Q: What is the target, and where is the site?

A: It is bacterial ribosomal RNA large subunit methyltransferase E. The site spans helices and nearby loops rich in charged side chains. Every structure and outcome here is predicted, and none is measured.

Q: The target sequence is: MARYERKDAFHQRAKREGFRSRAAYKLQEMQGAHRVLRAGQRVVDLGCWPGGWLQVAAAEVGSAGRVVGVDLAKVDPPLELANVFALVGDLTEGPVQKEILERLGGPADVLLSDAAPKLTGVRATDRAREEALLEAIETAAPALLATGGSLLVKLLDCPEAQAFQERVRGRVASVRVLKPRASRKGTTERYLLGRGWKG

The starting minibinder, 79 residues long, is: NLEDLIYDFLHAQYVPLVQLFLEASDLEEEGKDEEKYKETKAEFEKRFDIFEKDYKKYGEDIEQVQNAYKWAKNMKEAL

Modelled complex:
Amino acid sequence: MARYERKDAFHQRAKREGFRSRAAYKLQEMQGAHRVLRAGQRVVDLGCWPGGWLQVAAAEVGSAGRVVGVDLAKVDPPLELANVFALVGDLTEGPVQKEILERLGGPADVLLSDAAPKLTGVRATDRAREEALLEAIETAAPALLATGGSLLVKLLDCPEAQAFQERVRGRVASVRVLKPRASRKGTTERYLLGRGWKG
Amino acid sequence: NLEDLIYDFLHAQYVPLVQLFLEASDLEEEGKDEEKYKETKAEFEKRFDIFEKDYKKYGEDIEQVQNAYKWAKNMKEAL
Repeated sequence: MARYERKDAFHQRAKREGFRSRAAYKLQEMQGAHRVLRAGQRVVDLGCWPGGWLQVAAAEVGSAGRVVGVDLAKVDPPLELANVFALVGDLTEGPVQKEILERLGGPADVLLSDAAPKLTGVRATDRAREEALLEAIETAAPALLATGGSLLVKLLDCPEAQAFQERVRGRVASVRVLKPRASRKGTTERYLLGRGWKG
Repeated sequence: NLEDLIYDFLHAQYVPLVQLFLEASDLEEEGKDEEKYKETKAEFEKRFDIFEKDYKKYGEDIEQVQNAYKWAKNMKEAL
């Protein structure tokens, strides 16, 4: 009885607090340490489902800012936040990118992604999926992210993610690799924070 | 400006609350160390009281800090 109640406790607390996922706490921690987001900014969240980073970003940019998310999965139930729009679409498609920019009112000041591939347990497959995801983000960034802007992107532990990190290092003024304490124990995920996007 | 300073001051208090909340939640989920859970919860409550006092004194008019306080209260109620 007590074990089953404890097994679900974090998930139930996350639901009661209105955050869509534990990911919200990861962004809050990184925000407190590095102030990725500022009031009034335009923010795009690539791979935004189920909406935890949208909730945090909306709160940090405030009523003067705007957040647009995109995912193949629908954020459901909808977020009822005046400064957030979540669209269903493929972030690599020109019409989707155009809609993101229109809803933001211009290029994003910050590009966020906590997206990760669905892991199969087959190493080569999972690496290929991570590579494809990061290449999609990398290809979309020039269309979506303003010069001088920042990006914060989840990386899995593989050579393909390391290669992405090295390519981004050439596209920004500075990089920092973050590992939030909010990550579950045993995970190897990290976050690439790039500042000063060169275009 | 003054709002940025207040934000930084209060968020420096808020982030440890998030970390303690997640630690307590993980300990409860694992069910292995009741003493550590109690210690973590007690540290959360101690820091929450400081944060609440400073929030009420400095932060009540700042939207981003209002949001952090609302979330901190929800975390306290969940523990």

Each design makes swaps in the parent, the best binder so far. Does Q19H bind better or worse than the start?

A: Better, by prediction, so it becomes the parent. On binder helix 1, glutamine rests against target R181. Histidine keeps that contact and adds packing and a hydrogen bond with target E29, which probably explains the gain.

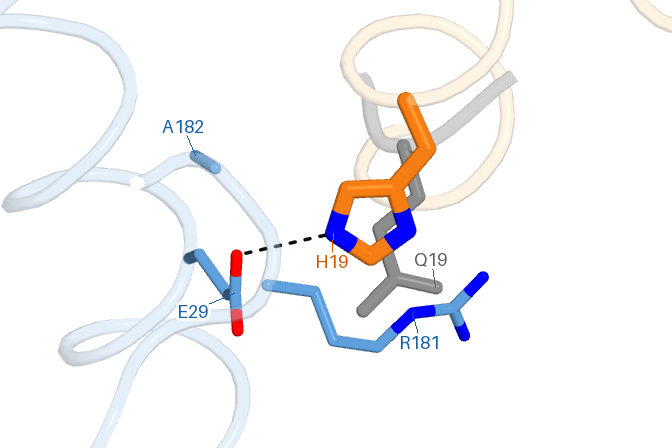
Q19H, with the old side chain gray, the new one orange, and target E29, R181 and A182 blue. Dashes in these pictures mark polar contacts in a single prediction; the text counts only contacts that most of the models share.

Q: Should I expect L22W to leave binding intact, or change it?

A: Expect a large change for the worse. This helix 1 leucine fits against target R22, Y25 and A182. Tryptophan loses the alanine contact, and binder D26 loses its salt bridge to target R184, suggesting the ring is too bulky.

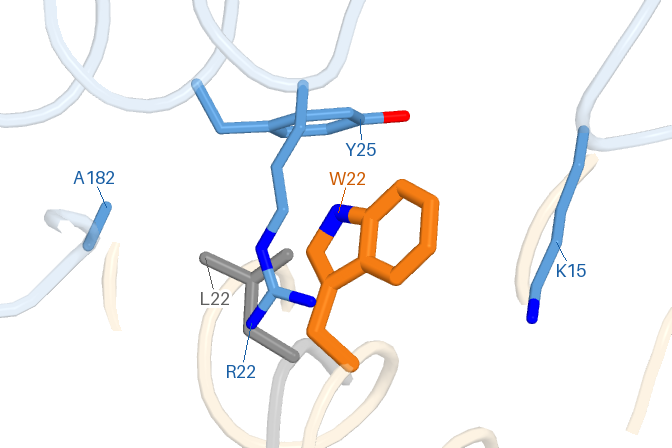
L22W beside target K15, R22, Y25 and A182.

Q: Briefly: Y7D with W71F, and binding?

A: They greatly impair predicted binding. On helix 1, aspartate gives up tyrosine's hydrogen bonds to target Q31 and E60, though it pairs with target R38. On helix 3, phenylalanine still touches target F19 and A59 but loses target Q28. Either swap could contribute.

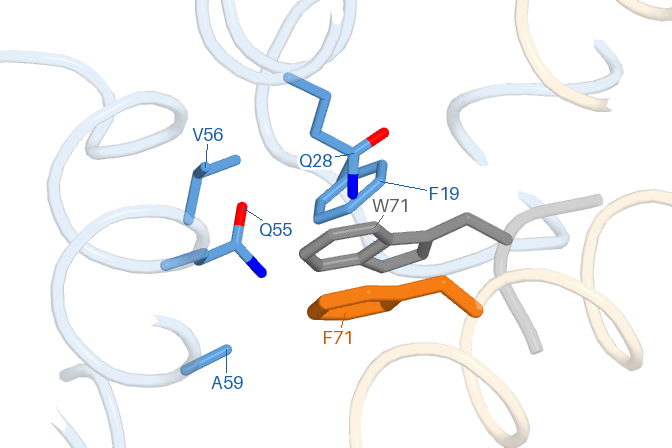
W71F among target F19, Q28, Q55, V56 and A59.

Q: Does the design with Y7Q and E77F retain less affinity than the parent?

A: Yes, it is predicted to retain less. Glutamine only grazes target R35 and E60, without tyrosine's hydrogen bonds. On helix 3, phenylalanine finds new contacts with target F10 and R13. Losing tyrosine may outweigh them, but the two effects are not separated.

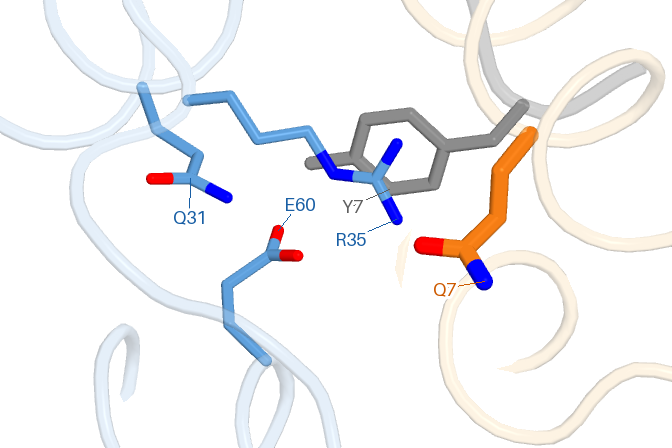
Y7Q near target Q31, R35 and E60.

Q: My colleague thinks Q64V binds more poorly than the parent. Is that true?

A: Yes, the prediction agrees. This helix 3 glutamine hydrogen-bonds to the backbone of target E60. Valine still touches that residue, but its side chain cannot make the bond, which is the likely cost.

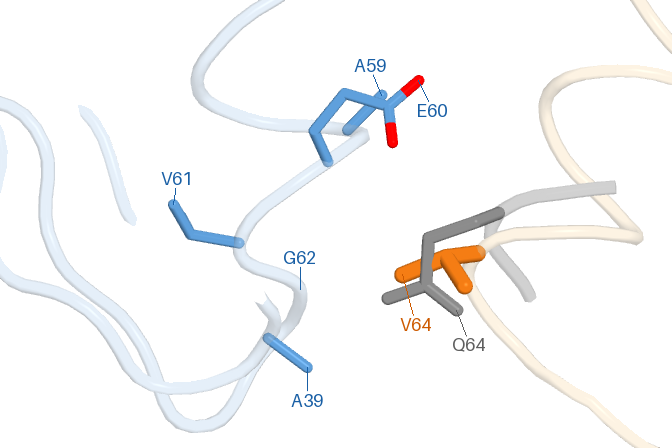
Q64V near target A59, E60, V61 and G62.

Q: I'm deciding whether to order D26Y. Does it bind better or worse?

A: Much worse; predicted binding drops sharply. The helix 1 aspartate forms salt bridges with target R22 and R184. Tyrosine trades them for contact with target F10, apparently a poor substitute for negative charge beside arginines.

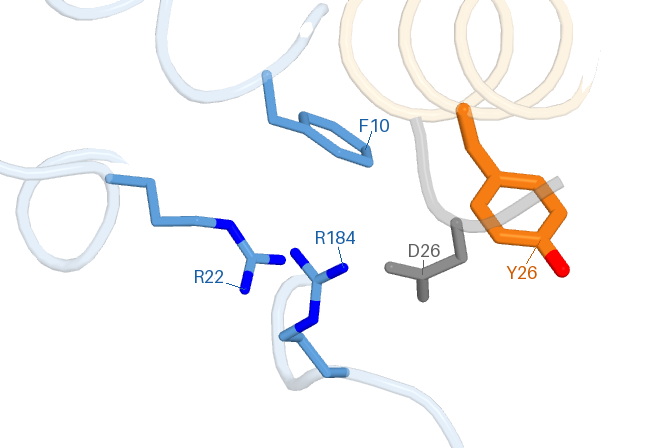
D26Y with target F10, R22 and R184.

Q: Does H11Y leave binding intact, or change it?

A: It changes predicted binding for the better, and joins Q19H in the parent. On helix 1, histidine only brushes target E60. Tyrosine hydrogen-bonds to it and lies against target Q31 and G32. Its longer reach seems to pay, even though binder D26 loses its bridge to target R184.

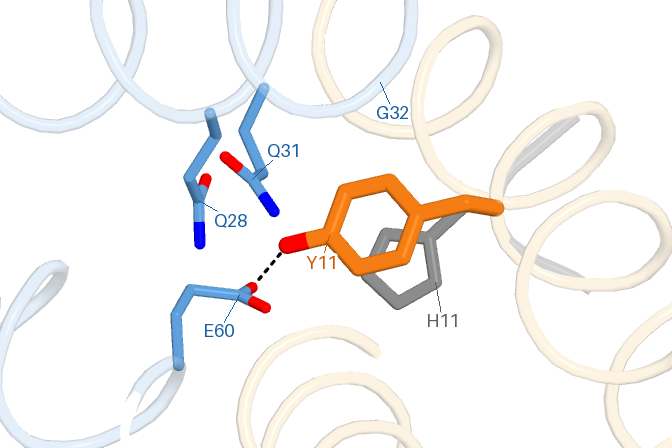
H11Y beside target Q28, Q31, G32 and E60.

Q: In short, what do L22Y and E77N do to binding?

A: They impair it in the prediction. Tyrosine keeps target A182 but exchanges target R22 and Y25 for F10, and the binder shifts position. Binder residue 77 has no stable contact before or after. As with L22W, a large ring may fit poorly, though this pair does not isolate it.

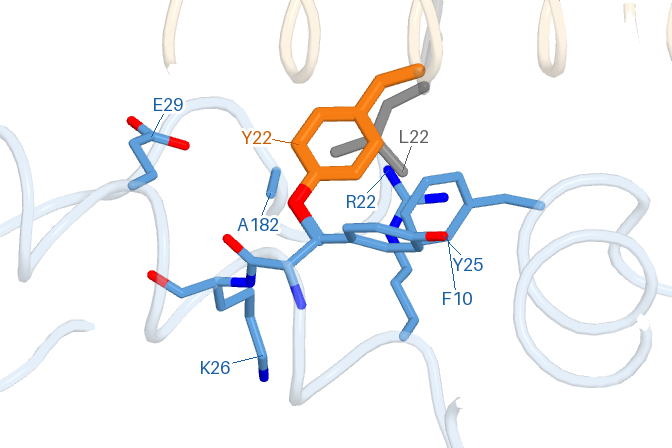
L22Y among target F10, R22, Y25 and A182.

Q: Does Y11M with H19L retain less affinity than the parent?

A: No, predicted affinity is about the same, and the parent stays. Methionine loses the hydrogen bond to target E60. Leucine loses the one to target E29 while resting against target R181 and A182. The contacts do not readily explain why these losses are tolerated.

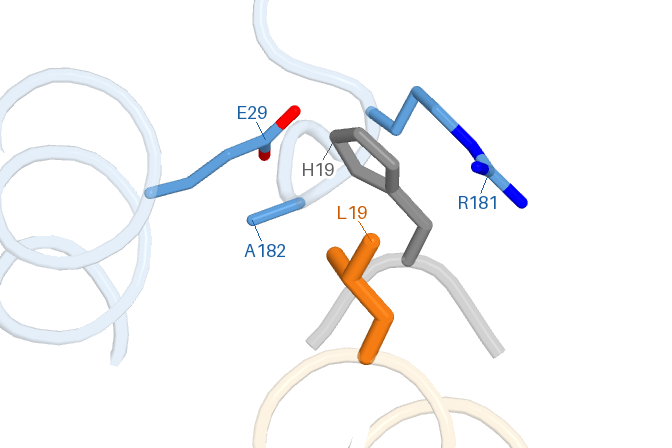
H19L near target E29, R181 and A182.

Q: Is it true, as my colleague thinks, that V15N binds more poorly?

A: Yes, far more poorly, as modelled. This helix 1 valine sits against target E29, whereas asparagine only skims that residue and target Q28, G32 and A33. A polar amide may be shedding water here without gaining a hydrogen bond in return.

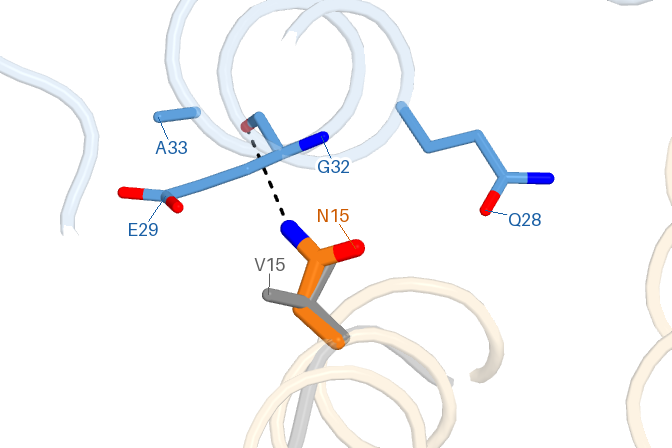
V15N facing target Q28, E29, G32 and A33.

Q: I'm considering ordering Y7E. Is it better or worse than the parent?

A: Far worse in predicted binding. Glutamate makes a salt bridge with target R35, but loses the hydrogen bonds to target Q31 and E60 and puts like charge near the latter. Every design replacing this tyrosine suffers, suggesting that its ring and hydroxyl matter more than charge pairing.

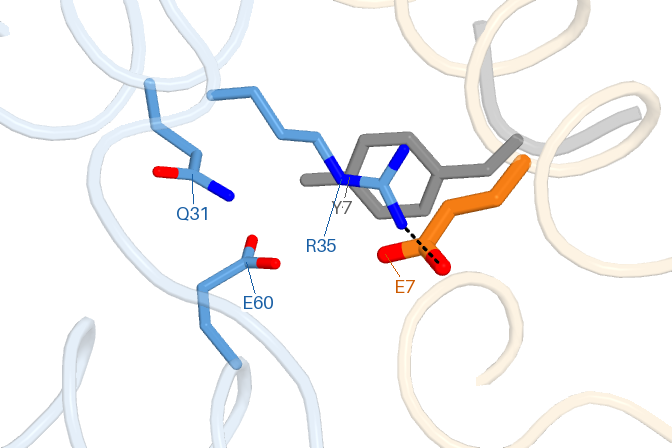
Y7E near target Q31, R35 and E60.

Q: Should I expect M75R to leave binding intact?

A: Expect a change for the worse. On helix 3, arginine meets target Y25 more fully than methionine does, but binder Y7 loses packing with target E60, and binder E63 loses its hydrogen bond to target S63. Accommodating arginine may disturb the interface elsewhere.

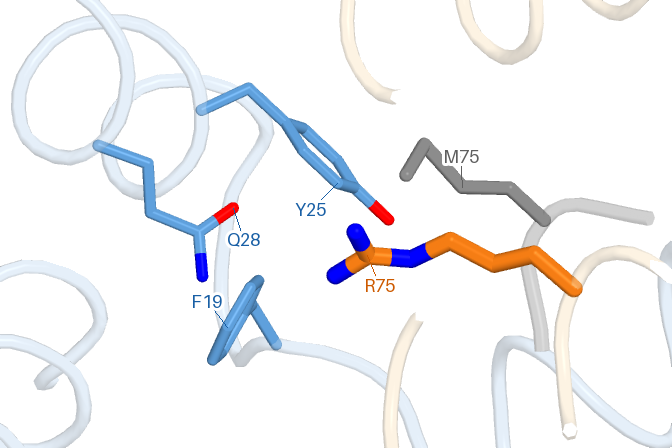
M75R beside target F19, Y25 and Q28.

Q: Briefly: N67Y and binding?

A: No appreciable predicted effect, so the parent stays. This helix 3 asparagine hydrogen-bonds to the backbone of target A59, while tyrosine only leans on it. Gains elsewhere, including a salt bridge from binder E28 to target R13, may compensate.

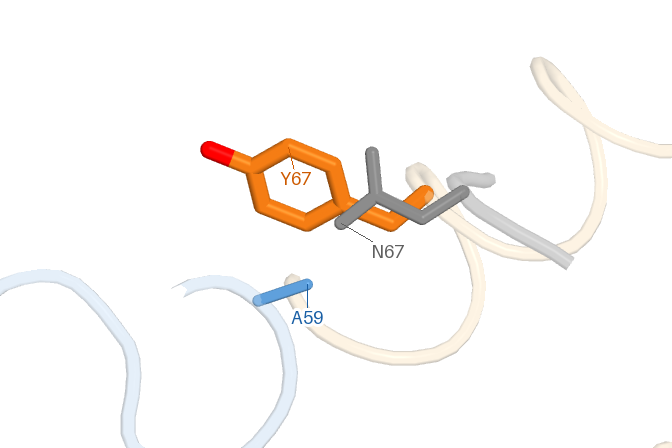
N67Y next to target A59.

Q: Does V18I with V65I retain less affinity than the parent?

A: No, it is predicted to hold more, and both swaps enter the parent. On helix 1, I18 keeps target Y25 and also reaches target Q28, while binder D26 regains its bridge to target R184. Position 65, on helix 3, has no stable target contact either way. Fuller packing at 18 is plausible, but neither swap is tested alone.

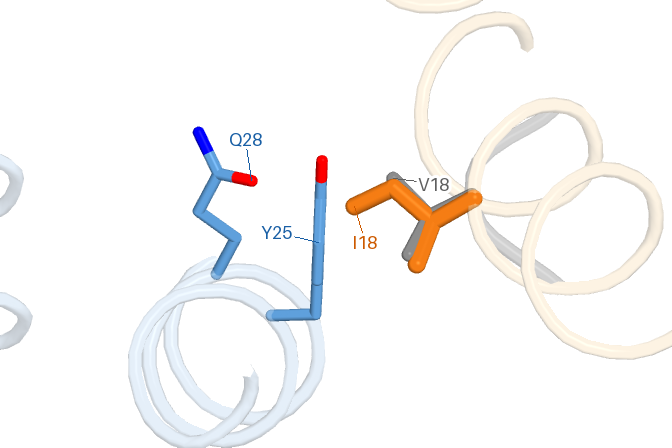
V18I with target Y25 and Q28.

Q: My colleague expects P16V to bind more poorly. Does it?

A: No, predicted binding is comparable, and the swap is not kept. Neither proline nor valine at this helix 1 position makes lasting contact with the target, which may be why little changes.

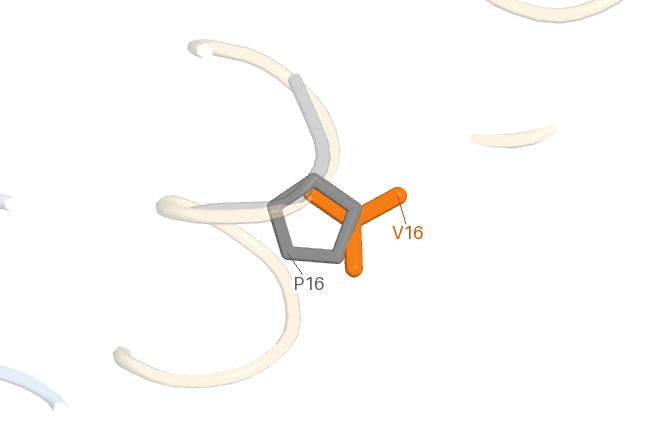
P16V, with no target residue close enough to be drawn.

Q: Which design is best overall?

A: The one carrying H11Y, V18I, Q19H and V65I. It is predicted to bind far better than the start, with a confidently modelled interface.

Its sequence is: NLEDLIYDFLYAQYVPLIHLFLEASDLEEEGKDEEKYKETKAEFEKRFDIFEKDYKKYGEDIEQIQNAYKWAKNMKEAL

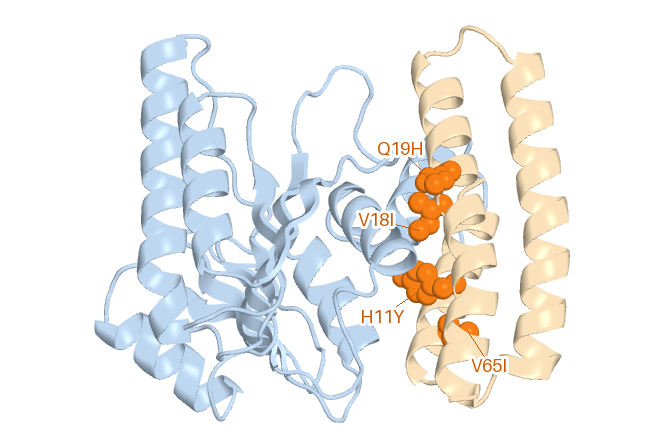
The final complex, with the target pale blue, the binder pale orange, and side chains that differ from the start as orange spheres.

Q: What does this target want from a binder?

A: The predictions favor a helix 1 that combines aliphatic packing with well-placed polar groups. Binder V15, I18 and L22 supply the packing, along target E29, Q28 and Y25. Tyrosines at 7 and 11 hydrogen-bond to target E60, and histidine at 19 to target E29, although methionine at 11 with leucine at 19 does about as well. Binder D26 supplies negative charge for target R22 and R184. Binder D4 and D8 pair with target R35, and binder Y14 and F21 add aromatic contacts, but no swap tests those positions.

On helix 3, the predictions favor glutamine at 64 for its backbone hydrogen bond, while binder W71 covers target F19, Q28 and A59. They argue against replacing binder Y7 or D26, or placing a polar amide at 15, a large ring at 22 or arginine at 75. A new contact does not guarantee better predicted binding when established ones are lost.